# Nanobody variants at the interface with hydroxyacylglutathione hydrolase

Target, hydroxyacylglutathione hydrolase from Pseudomonadota: MQVFPLEIVVLPTLLDNYCYLLHDKLSGSTAVVDPGEAVAVEVALAKRQWKLTHILNTHHHPDHINGNLILKKNYNAILIGPKAEINRIPNLDITLVEGSTYNFAGHIVSILDTPGHTSGHISLYLADSQVLFTGDTLFSLGCGKMFEGTAAQFLDSLLKLSKLPDSTKIYCGHEYTSSNARFALSIDYNNAALKKRSKEVHELLAKNQPTVPSVLNLEKATNPFLRVKEPTIALALDRPGADPVEIFADLRKRKDNF

Starting nanobody: EVQLVESGGGLVQPGRSLTLSCAASGFPIIDAIMGWYRQAPGKQRELVAAITGFGTAYADSVKGRFTISRDNAKNSIYLQMNSLRPEDTALYYCALSKKDDDPDRLGYPDYWGQGTQVTVSS

The site consists largely of target loops, bordered by strand and helix residues. The nanobody's CDR1 meets helical target residues S178, S179 and R182, CDR2 gathers around target L15, and CDR3 reaches target D16, K145, F147 and Y176. Numbering is sequential along each chain and follows no antibody scheme.

All structures and binding outcomes here come from a structure prediction model, and none is measured. Each candidate is built from and compared with the reference, the best design so far, which is initially the starting nanobody. Mutations are always in the binder.

## CDR2 and its surroundings

The first candidate, F54→Y, alters a ring that lies against target P12, L15, D16, N17, Y18 and E175. It is predicted to impair binding. Tyrosine keeps P12, Y18 and E175 but loses L15, D16 and N17, suggesting that the ring shifts to accommodate its hydroxyl.

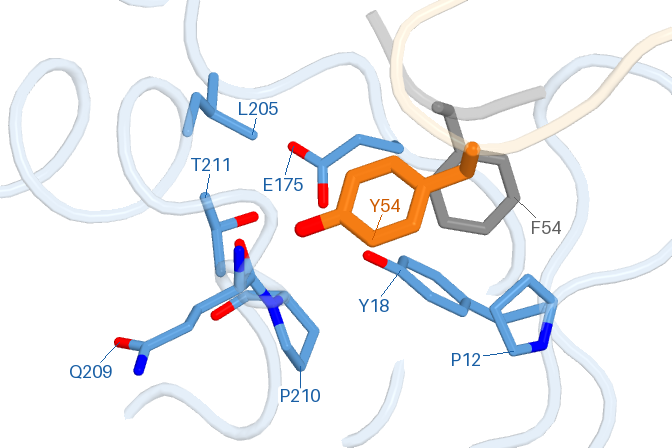
F54→Y with target P12, Y18, E175 and L205; the old side chain is gray, the new one orange and target residues blue. In every panel, a dashed line is a polar contact in that particular model; the text goes by what most predictions agree on, which may be fewer bonds.

T56→I replaces a threonine that only grazes target L14 and L15. Predicted binding is essentially unchanged, and the reference stays. Isoleucine merely brushes L15, so its extra hydrophobic surface probably goes unused.

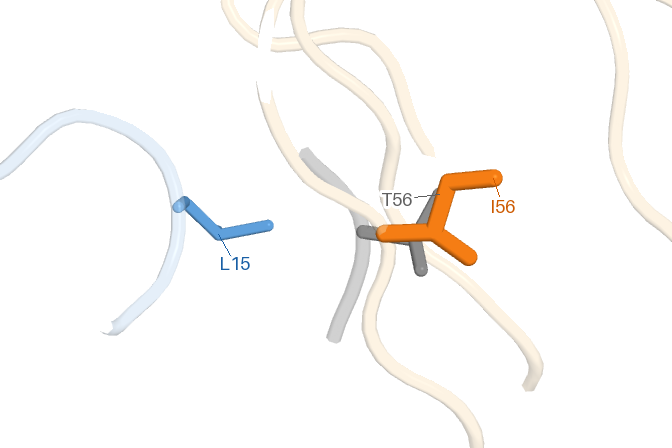
T56→I beside target L15.

G53→T adds a side chain where glycine makes marginal contact with target N208. The mutation is predicted to improve binding and enters the reference. Threonine rests against target L205, and either this packing or a less flexible loop could account for the gain.

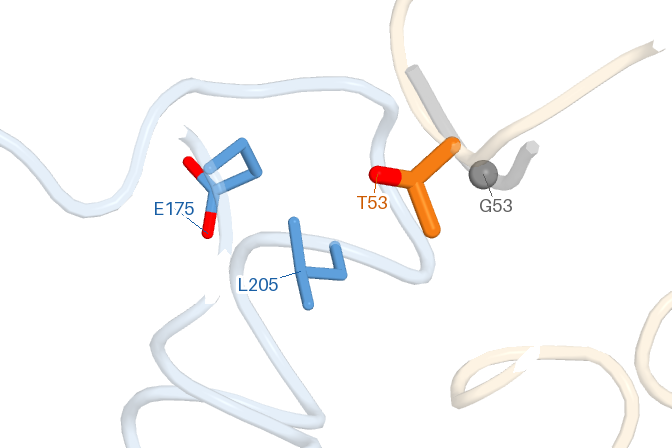
G53→T with target E175 and L205.

## Polar contacts and the L15 loop

In CDR3, D102→G removes an aspartate that pairs with target K145 in the starting model but scarcely reaches it in the reference. The prediction is about the same, so the mutation is set aside. Glycine skims target F147, while binder D100 comes near the like charge of target D256. The carboxylate at 102 appears dispensable.

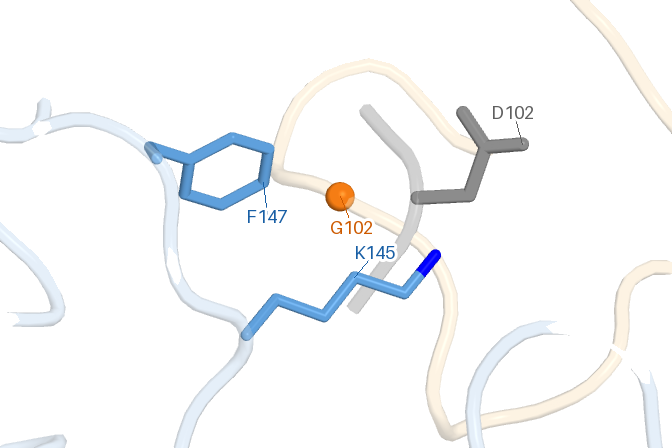
D102→G with target K145 and F147.

A57→R puts a long, charged side chain in place of a CDR2 alanine nestled against target L15. Modelled binding holds level, and alanine stays. Arginine touches L15 only lightly, which suggests that close packing here is not essential.

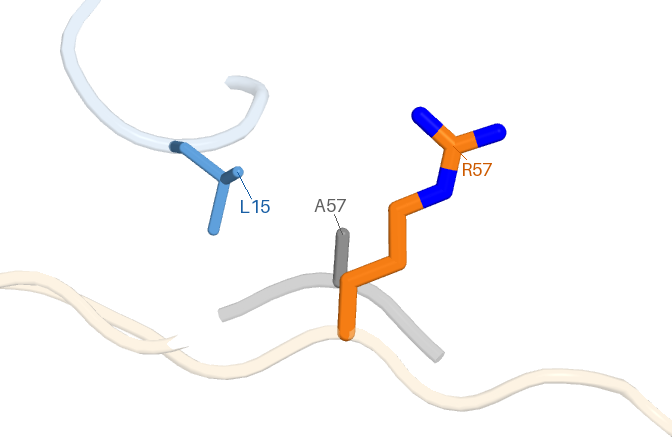
A57→R beside target L15.

D31→N neutralizes a CDR1 aspartate that forms a salt bridge with target R182 and hydrogen bonds to target S178 and the S179 backbone. This is predicted to impair binding severely. Asparagine retains only the S178 bond. Because the two side chains are similar in size and shape, the lost charge is the likely cause.

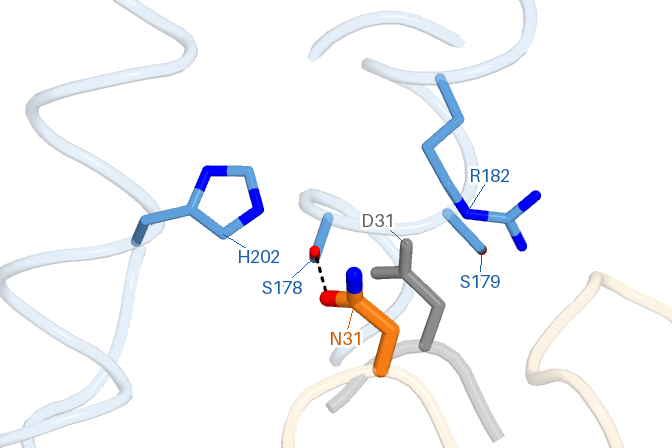
D31→N with target S178, S179 and R182.

The next candidate combines D101→I with D102→G. Binder D101 hydrogen bonds to the backbone of target K145 and lies against K145 and Y176, whereas D102 is at the fringe of K145. Predicted binding hardly moves, and neither mutation is kept. Both new residues graze target F147, and binder D100 gains a salt bridge to target K255 that may offset the lost contacts.

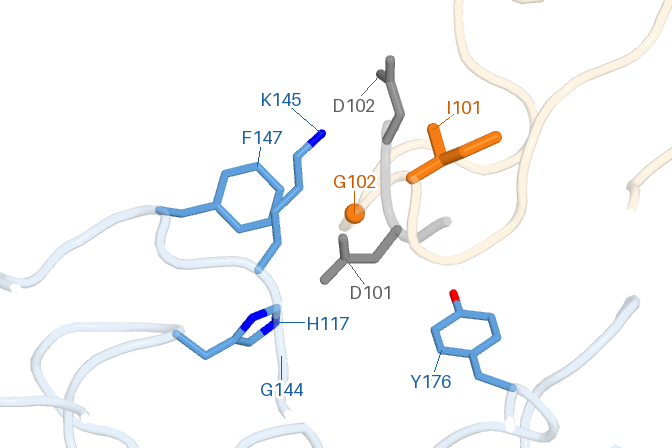
D101→I and D102→G with target K145, F147 and Y176.

D31→S places a short hydroxyl side chain where aspartate engages target S178, S179 and R182. A large impairment of binding is predicted. Serine makes only glancing contact with these residues, and a new salt bridge from binder D100 to target K255 does not compensate. Together with asparagine, it suggests that polarity alone cannot replace the negative charge.

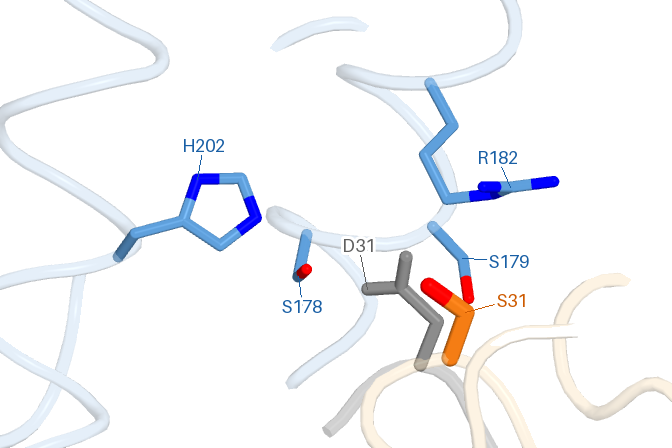
D31→S with target S178, S179 and R182.

T52→I and R105→Y together alter the contacts with two adjacent target residues. Binder T52 sits against L15 and hydrogen bonds to its backbone, while binder R105 forms a salt bridge with D16. The pair is predicted to impair binding greatly. The model cannot place this candidate reliably, so its contacts are unknown. Isoleucine lacks the hydroxyl and tyrosine the positive charge, but neither mutation can be blamed individually.

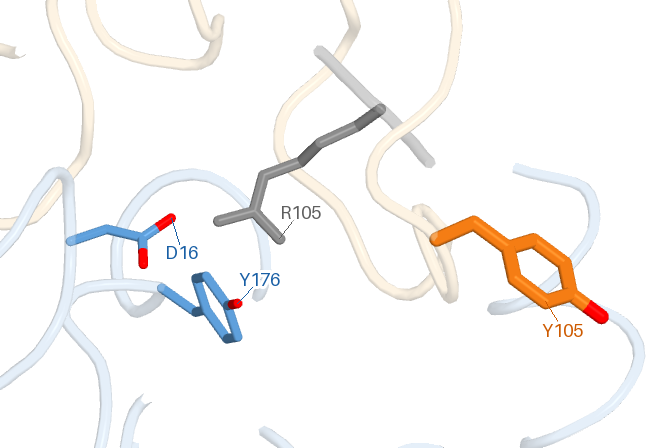
R105→Y with target D16 and Y176, the variant being laid onto the reference's pose.

F54→Y is next tested alongside T53, in a reference where the phenylalanine contacts target P12 and Y18. It is again predicted to impair binding. Tyrosine keeps only P12, although binder D101 and P103 gain contacts with target H117 and H61, respectively. The hydroxyl seems poorly accommodated in both backgrounds.

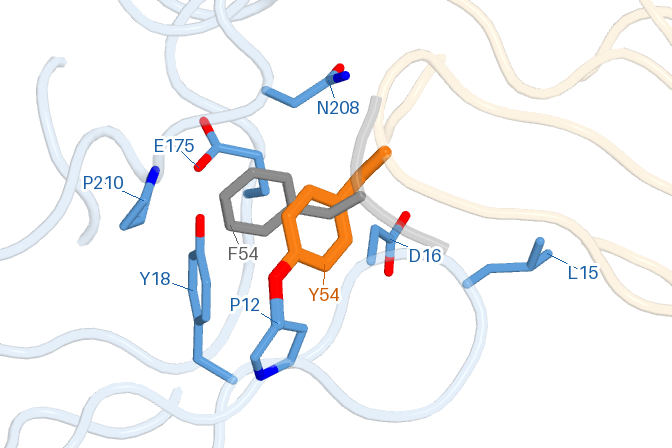
F54→Y with target P12, L15, D16, Y18 and E175.

I33→W enlarges a CDR1 residue lying just within reach of target L15 and D16. The model predicts impaired binding. Tryptophan presses against L15, and binder T53 gains a backbone hydrogen bond to it and contact with target E175. However, binder A50 and A57 lose their packing against L15, and T52 loses its hydrogen bond. The bulky ring probably displaces its neighbours.

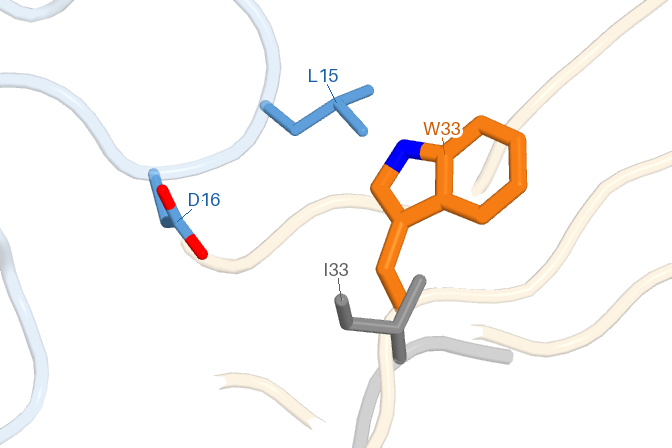
I33→W with target L15 and D16.

## The CDR2 and CDR3 faces

T53→R is paired with D101→W. The threonine leans on target L205, and the aspartate contacts target Y176 and K145, including the K145 backbone. Together the mutations are predicted to impair binding. R53 keeps L205 and hydrogen bonds to its backbone, while W101 meets target H61 and D63 and makes a backbone hydrogen bond to Y176. Binder D100 gains salt bridges to target R252 and K255 but approaches D256, and binder A57 loses its packing against L15. Repulsion or lost packing may outweigh the additions, though the contacts give no clear explanation.

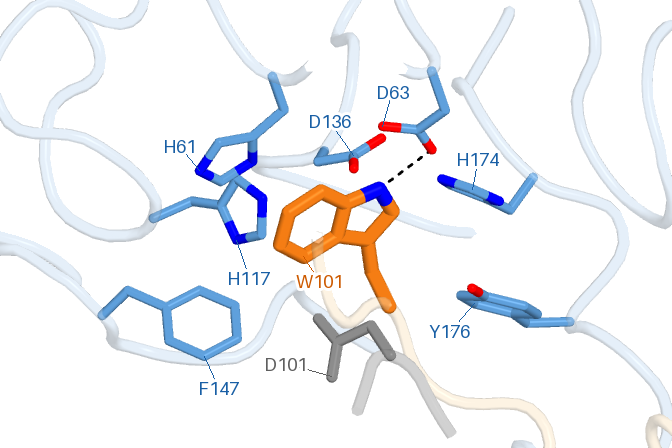
D101→W with target H61, D63, H117 and Y176.

A57→K and G107→K introduce lysines at a position packed against target L15 and at a CDR3 position with no consistent target contact. This candidate is predicted to improve binding and becomes the reference. K57 only brushes L15, K107 finds no stable partner, and binder D102 regains its salt bridge with target K145. An indirect effect on charge balance or the shape of the acidic CDR3 is plausible, but neither lysine can be credited alone.

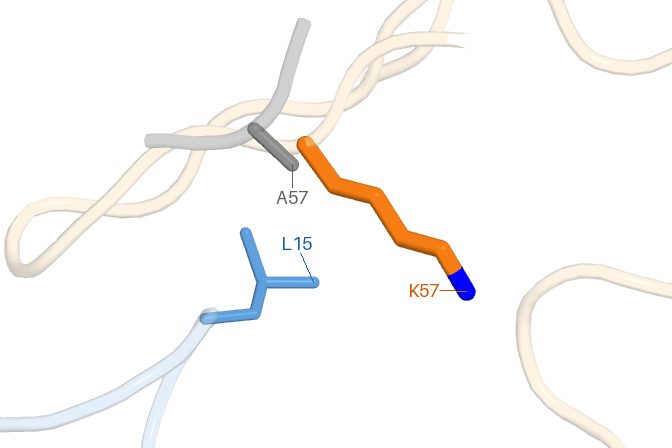
A57→K beside target L15.

K99→L replaces a CDR3 lysine that, in the reference, hydrogen bonds to the backbone of target D256. Improved binding is predicted, and the mutation is carried forward. Leucine settles against target D16 and Y176. Binder D101 gains packing with target F139 and F147 and a hydrogen bond to Y176, while the D102 salt bridge disappears. A nonpolar side chain may seat CDR3 better on this aromatic surface.

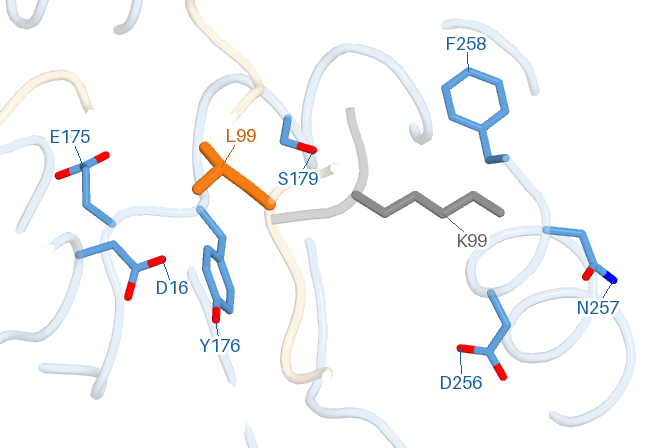
K99→L with target D16, Y176 and D256.

T52→G removes the side chain that touches target L15 and hydrogen bonds to its backbone. The mutation is predicted to improve binding and joins the reference. Glycine itself has little contact, but binder T53 and F54 now form backbone-to-backbone hydrogen bonds with L15, and binder I33 packs against it. Binder F27, I30 and L99 lose contact with target R182, L205 and D16, respectively. Glycine probably gives CDR2 the room or flexibility to bring its main chain against the target loop.

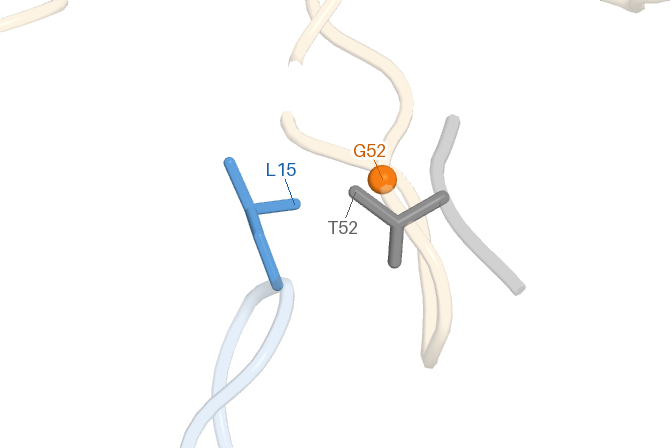
T52→G beside target L15.

## The interface as a whole

The highest-ranked candidate carries T52→G, G53→T, A57→K, K99→L and G107→K. Together these are predicted to improve binding greatly over the start, and the interface is modelled with confidence.

Its sequence: EVQLVESGGGLVQPGRSLTLSCAASGFPIIDAIMGWYRQAPGKQRELVAAIGTFGTKYADSVKGRFTISRDNAKNSIYLQMNSLRPEDTALYYCALSKLDDDPDRLKYPDYWGQGTQVTVSS

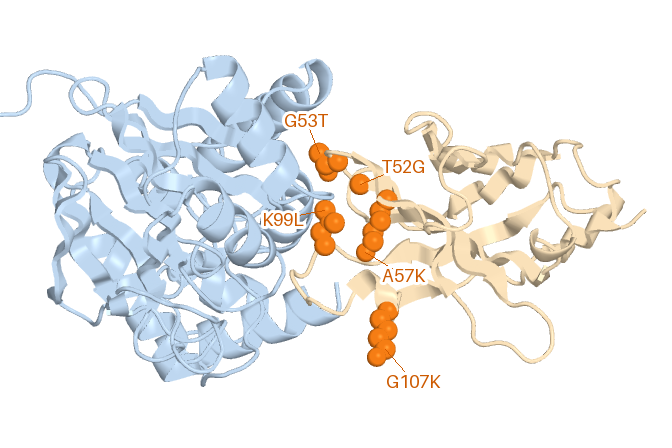
The whole final complex, with the target pale blue, the binder pale orange and side chains that differ from the start as orange spheres.

The predictions favor a negative charge at binder position 31, where aspartate engages target R182, S178 and S179. Around target L15, they favor glycine at 52, threonine at 53 and phenylalanine at 54, combining main-chain hydrogen bonds with aromatic packing, and isoleucine over tryptophan at 33. In CDR3, leucine at 99 suits target Y176. Binder R105 retains its bonds to target D16 and Y176, although its contribution is never isolated, and the lysines at 57 and 107 are supported only as a pair.

Positions 56 and 102 appear tolerant of the replacements tried. The changes to avoid, according to the predictions, are neutral substitutes at 31, tyrosine at 54, tryptophan at 33, and the combinations of I52 with Y105 and R53 with W101.